Student: The target is a MobV family relaxase from Pandoraea nosoerga: MYCIAGFEKVKSTLEFSQMANHNFRLHLTKEESKRIDSSRSHLNRILLNPLEVDTKKSGDLNKKIQDYYLKNEVQVKEDSVLAVDMVLTTSPEFFQDGNLKDGATWHKNGRIRPEYQKKIDEWVVTQMDFVKNLFGESAIKMAVLHLDETTPHIHIILTPEQTKVLKYKNQFGNLVKLLPP

The starting minibinder is: MSEIEEALKKLAEEIEKPPPDDELEKLTEPLAITLAAAALDESGDSGRVIVRVEVIKVKTGDGERKRLKVEIYR

Modelled complex:
Amino acid sequence: MYCIAGFEKVKSTLEFSQMANHNFRLHLTKEESKRIDSSRSHLNRILLNPLEVDTKKSGDLNKKIQDYYLKNEVQVKEDSVLAVDMVLTTSPEFFQDGNLKDGATWHKNGRIRPEYQKKIDEWVVTQMDFVKNLFGESAIKMAVLHLDETTPHIHIILTPEQTKVLKYKNQFGNLVKLLPP
Amino acid sequence: MSEIEEALKKLAEEIEKPPPDDELEKLTEPLAITLAAAALDESGDSGRVIVRVEVIKVKTGDGERKRLKVEIYR
């Protein structure tokens, strides 16, 4: 069993639009559409949206984050990181009781199987609580659960100026000793 | 780079005294996120990092042990 955490800096308006389009399933390319089961996209959930982004408009996430920076007098320089896109997932066997050989999966007929719904819900709560504790809830500007690909995963959009190494240092005593400031 | 290497070395030392199996599984997620955040801060150049943390089974002279395997991709 494994866990994956991915981070990607968003450095331009173009990258912001590409990330927003992908995360909100807007204007998908042919290549993106090959990995996405559109019959299950209705299962996707907005987990947090503190800036009240219109997820049907590809430019609105960037606009709302820029308005947030302006309102809070955050200086955005030419080379600034505008946001960080984090992806969290775990191994497929976590959601499927390790039964991949029999073709069993956590979903069937475009719906989550009842026996896996609680496991997915509990996993989401655990991820979101950990990220809130580590980065601070105010750093999270958007969180989306995707249930229309092979494995459930969460995208979390963070503003980097509010992330502090010291928070996770306190939460993971022994582990934090392995990650000096 | 030396900070990441030191962090991984210290983690390897902690793994040599493993907790119960369910305690080890609970560490995979916190470690993946923490190492990814640290690696992203230290790189400064790629702008992307993915960390995978896996519990693996290793055979020893005393039988089967569990370890954490860490992979970092840029």

Where do they meet?

Tutor: Binder residues 47 to 55 pair backbone to backbone with the target's first strand, between M1 and K9. The binder's second helix lies against a largely hydrophobic patch that includes target F7, L88, F130 and F135. All structures and outcomes here come from computation, not measurement.

Student: The first round changes the binder by T34->M + G47->S + V49->Y + V53->F. T34 touches target Y168, and the others pair with target K9, F7 and C3. What is the expected affinity change?

Tutor: A large decrease. No reliable binding arrangement emerges. Bulkier side chains may crowd the paired strands, but no single change can be blamed.

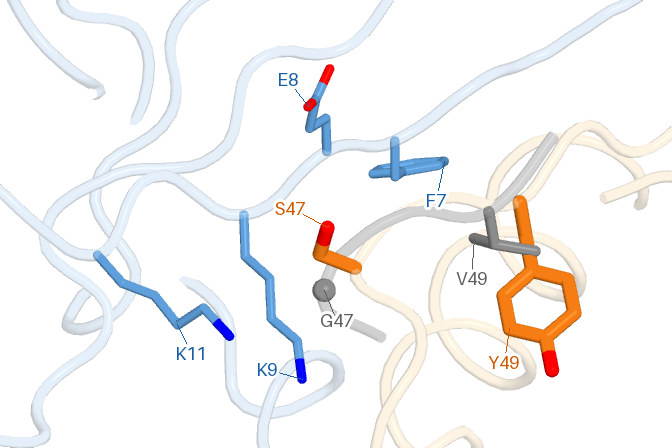
G47->S and V49->Y near target F7, E8 and K9, with old side chains gray, new ones orange and target residues blue. Only one of the repeated predictions is pictured each time, with dashes for its possible hydrogen bonds; the text counts only contacts that most of the models share.

Student: What does E14->Q + E25->D + A32->W + V53->T do to the complex? E14 has no steady contact, E25 meets target M1, A32 grazes C3 and A5, and V53 pairs with C3.

Tutor: It is predicted to weaken it greatly, leaving the binder's placement uncertain. Tryptophan may be too big for the space beside the target strand.

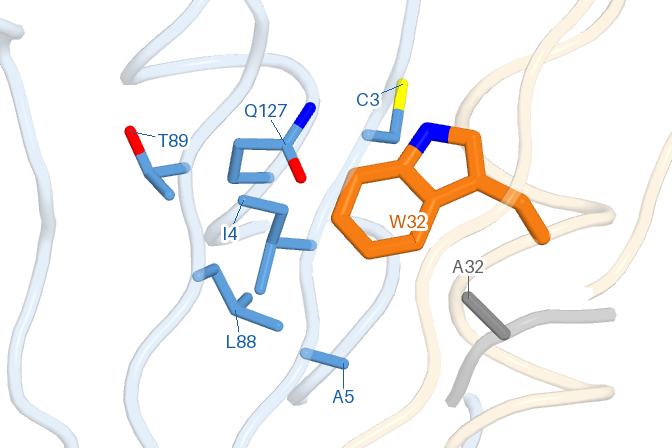
A32->W near target C3, I4 and A5.

Student: Does A7->S + I33->T + R52->N + E54->P make a better or worse binder? A7 is off the interface, I33 sits against target L88, F130 and F135, R52 against Y2 and I4, and E54 against Y2.

Tutor: A worse one, by prediction. The binder shifts, and T33 keeps only F130. Threonine probably fills this hydrophobic patch poorly, and proline generally disrupts strands.

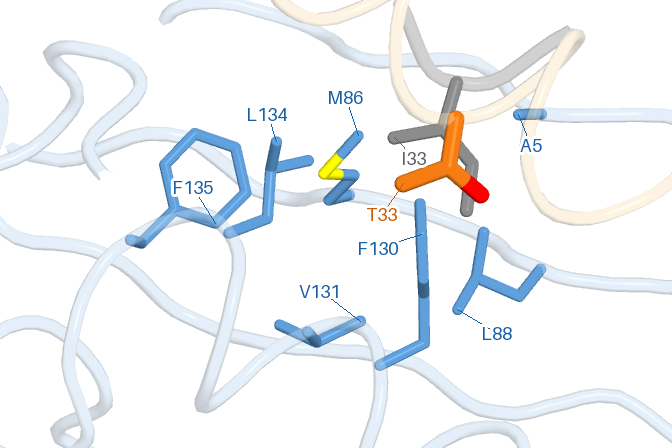
I33->T among target L88, F130 and F135.

Student: Does binding survive L11->R + E25->L + L40->I? L11 has no stable contact, E25 touches target M1, and L40 touches F7, K9 and V84.

Tutor: Yes, predicted binding is about the same. L25 retains M1, while I40 loses V84 but adds a backbone hydrogen bond to K9. A similar-sized hydrophobic residue seems tolerable there. The starting design remains the reference.

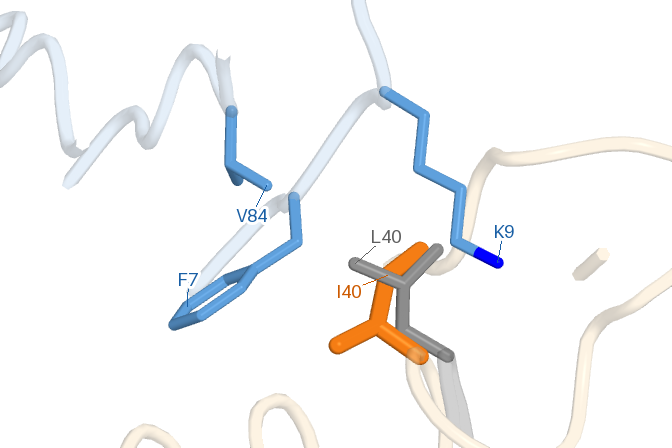
L40->I beside target F7, K9 and V84.

Student: Does A7->V + L11->E + L40->Y + R48->I hold on more tightly? A7 and L11 lack steady contacts, L40 covers target F7, K9 and V84, and R48 meets E8.

Tutor: Seemingly not; its modelled grip loosens sharply. Y40 and I48 keep the same partners and V7 reaches target K169, but the binder moves. Tyrosine's bulk, or losing a positive charge beside E8, may contribute.

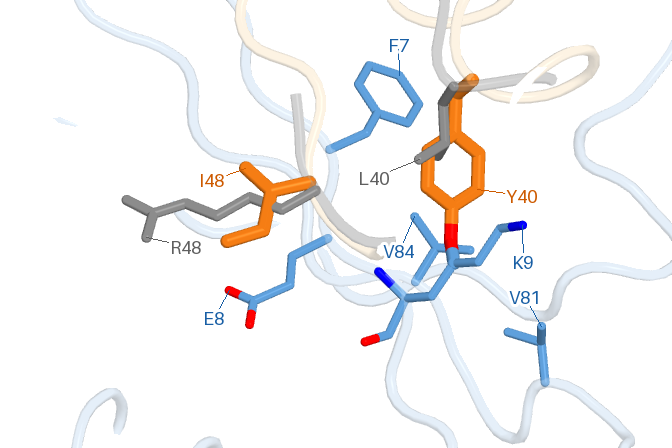
L40->Y and R48->I near target F7, E8, K9 and V84.

Student: What affinity change is expected for E14->A + T34->H + V53->I + E54->L? E14 touches nothing consistently, while the others meet target Y168, C3 and Y2, respectively.

Tutor: A decrease. H34 trades Y168 for F130 and L134, while I53 and L54 keep their partners. The larger histidine may push the helix out of position.

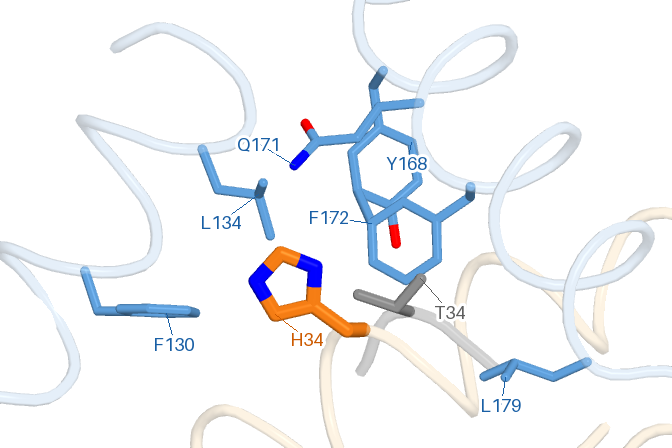
T34->H near target F130, L134 and Y168.

Student: What does G47->W + R52->Y + V53->L do to the strength of the complex? G47 pairs with target K9, R52 lies on Y2 and I4, and V53 pairs with C3.

Tutor: It weakens it in the prediction. Those contacts persist and W47 adds E8, so contacts don't explain the loss. The binder shifts, perhaps because its loop needs glycine's flexibility.

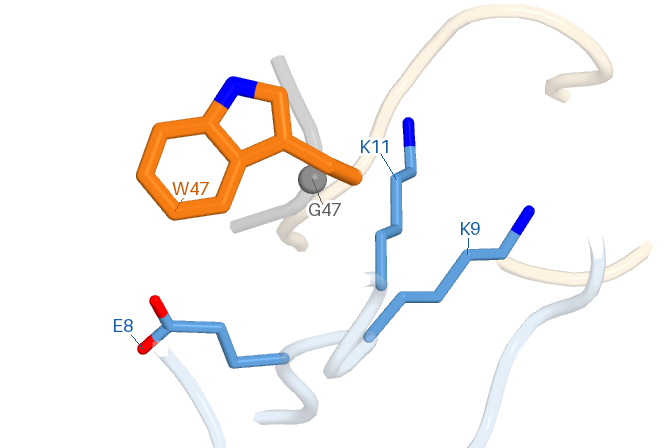
G47->W beside target E8, K9 and K11.

Student: Is K10->D + L27->K + L40->A + V49->Q better or worse? K10 is off the interface, L27 brushes target L175, L40 contacts F7, K9 and V84, and V49 pairs with F7.

Tutor: Much worse by prediction, with no dependable docking. Alanine and glutamine plausibly strip away hydrophobic cover around target F7.

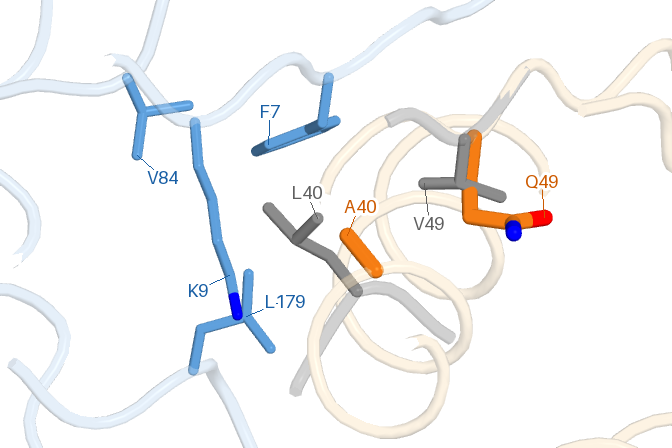
L40->A and V49->Q near target F7, K9 and V84.

Student: Does binding come through E29->D + T34->S + E54->D intact? E29 touches target C3 and hydrogen-bonds to Q127, T34 meets Y168, and E54 meets Y2.

Tutor: No, it is predicted to weaken. D29 keeps its hydrogen bond, but the binder shifts, S34 only grazes L134, and binder T28 leaves C3. Serine may offer too little packing surface.

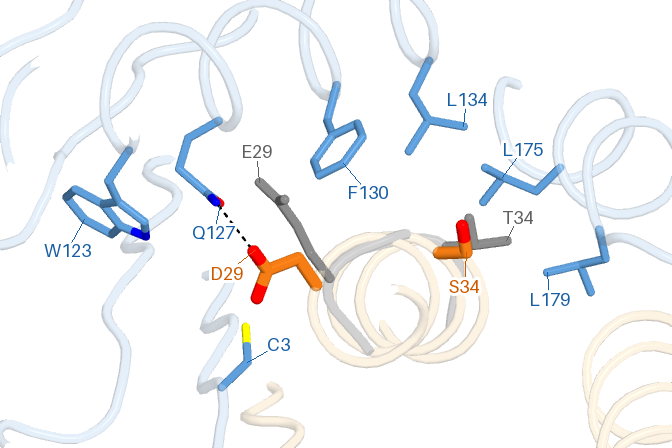
E29->D and T34->S near target C3, Q127, F130 and L134.

Student: Does E25->M + A36->F + I50->V + V53->L grip more tightly? E25 touches target M1, A36 faces A5 and F7, I50 touches G6, and V53 pairs with C3.

Tutor: Seemingly not; the computed grip is far looser. F36 gains G6, M86 and F135, yet binder positions 47 and 53 lose their backbone pairing. The ring probably wedges the partners apart, which extra contacts cannot offset.

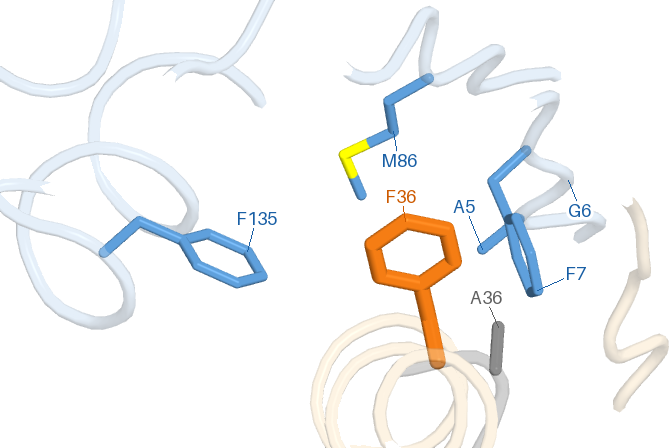
A36->F among target A5, F7, M86 and F135.

Student: What is the expected affinity change for E3->K + L31->P + G44->D + R52->K? Only R52 has steady target contacts, with Y2 and I4.

Tutor: A large decrease. K52 keeps both and the others gain none, so contacts offer no explanation. Proline may distort the binding helix, which would fit the binder's shifted position.

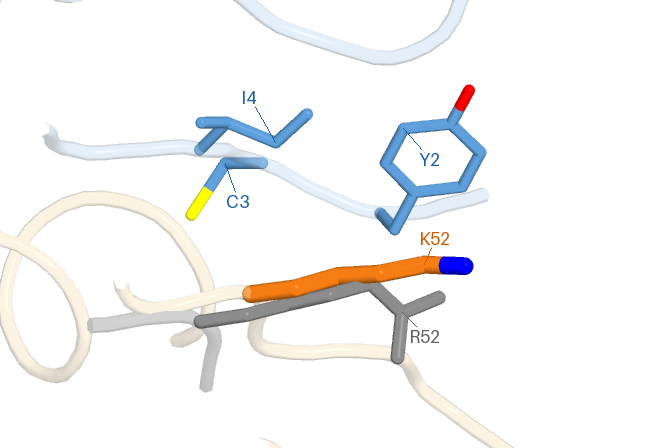
R52->K beside target Y2, C3 and I4.

Student: What does L11->V + E25->R + R48->P + R52->S do to the complex? L11 lacks a steady partner, E25 meets target M1, R48 meets E8, and R52 meets Y2 and I4.

Tutor: Predicted binding weakens severely, and no convincing complex forms. Proline may deform the pairing strand, and serine offers little to rest on Y2 and I4.

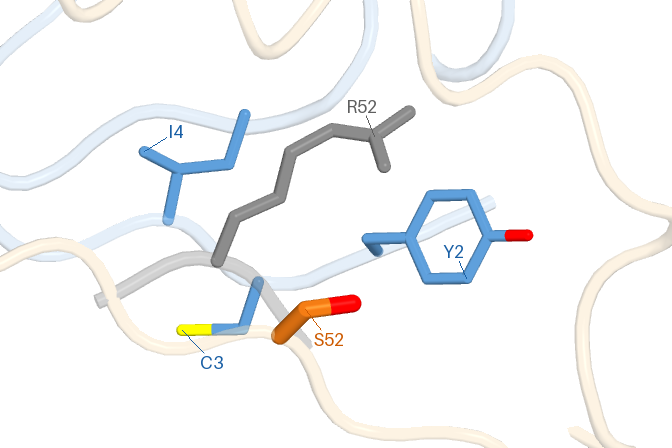
R52->S beside target Y2, C3 and I4.

Student: Does K10->R + P30->N + A32->V + A36->G give a better or worse binder? K10 is off the interface, P30 touches target F130, A32 skims C3 and A5, and A36 faces A5 and F7.

Tutor: A better one by prediction, and all four changes enter the new reference. V32 rests on C3, I4 and A5, N30 keeps F130, and G36 only brushes F7. The binder resettles, bringing its L8, L11 and E25 onto target F172, L179 and F94. Modest growth at 32 and shrinkage at 36 may seat the helix better, though neither is tested alone.

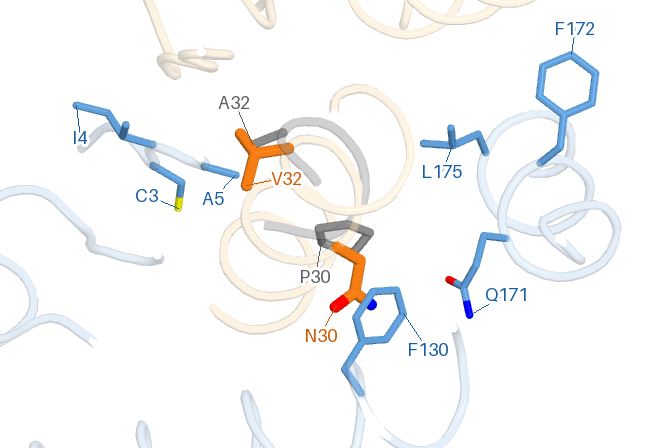
A32->V and P30->N near target C3, I4, A5 and F130.

Student: Does that reference's binding survive P19->F + A37->S + R52->G? P19 has no steady contact, A37 sits on target F7 and F135, and R52 on Y2 and I4.

Tutor: No, it is predicted to weaken greatly. S37 loses F7, G52 scarcely reaches the target, and the recent contacts with F172, L179 and F94 vanish. A hydroxyl probably suits the aromatic patch poorly, and glycine may loosen the strand.

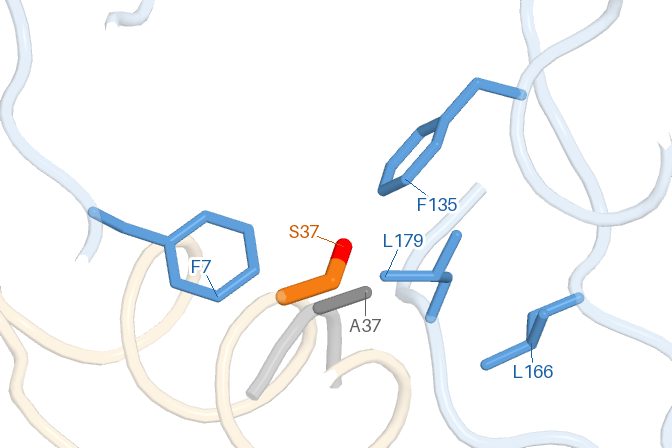
A37->S near target F7 and F135.

Student: Does L8->K + D41->E + V51->I hold on more tightly? L8 lies on target F172, D41 touches K164, and V51 pairs with A5.

Tutor: Seemingly not; the modelled hold is much weaker. I51 stays paired, but K8 leaves F172, E41 only grazes that ring, and binder L11 and L27 lose target L179 and L175. A charge at 8 may unsettle this hydrophobic flank.

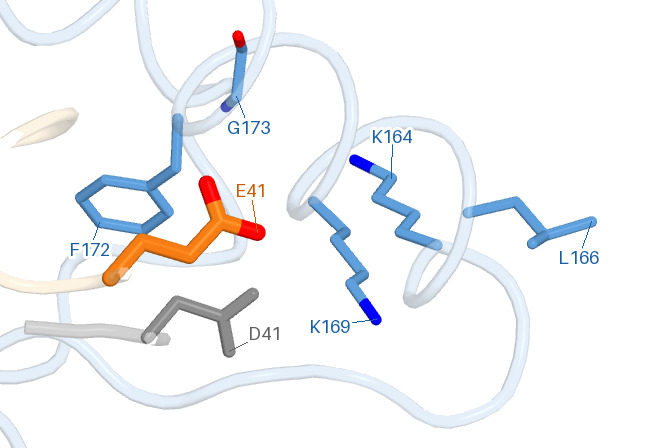
D41->E near target K164, K169 and F172.

Student: What affinity change is expected for D21->E + E29->S + E54->T? D21 has no stable contact, E29 touches target C3 and hydrogen-bonds to Q127, and E54 meets Y2.

Tutor: An increase, so all three enter the reference. S29 keeps the hydrogen bond and T54 keeps Y2. Binder D22 gains a salt bridge to target K119, and binder E25 a hydrogen bond to T90. Serine may make room for E25, while threonine generally suits strands.

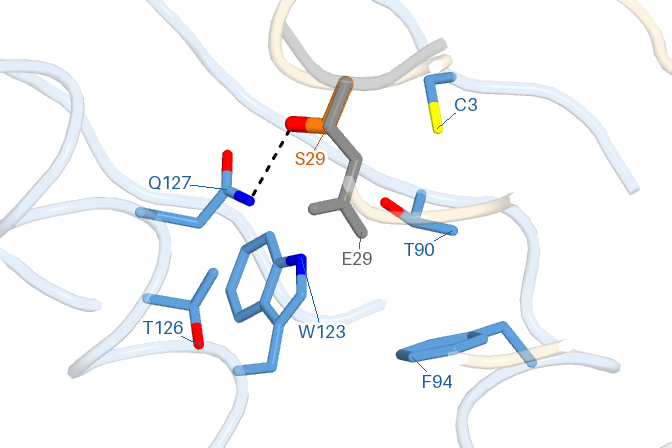
E29->S near target C3, T90 and Q127.

Student: Which design is best overall?

Tutor: This latest one, predicted to bind far better than the start, with a confidently modelled interface: MSEIEEALKRLAEEIEKPPPEDELEKLTSNLVITLGAAALDESGDSGRVIVRVTVIKVKTGDGERKRLKVEIYR

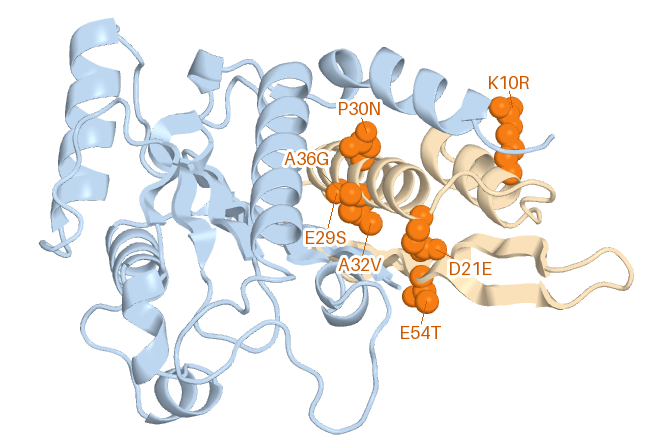
The final complex, with the target pale blue, the binder pale orange and side chains that differ from the start as orange spheres.

Student: What does this target want from a binder?

Tutor: The predictions favor a strand paired with the target's first strand through binder G47, V49, V51, V53 and V55, with R52 and T54 over target Y2. On the helix, they favor medium-sized hydrophobic residues at 32, 33 and 40, glycine at 36, alanine at 37 and threonine at 34. Binder L11, L27, L31 and L35 cover the target's hydrophobic flank from F172 to L179, while polar D22, E25 and S29 engage target K119, T90 and Q127.

They disfavor aromatic bulk at 32, 36 and 40, polar replacements at 33 and 37, and new prolines in the binding helix or strand. Because changes always come in groups, each preference remains an inference.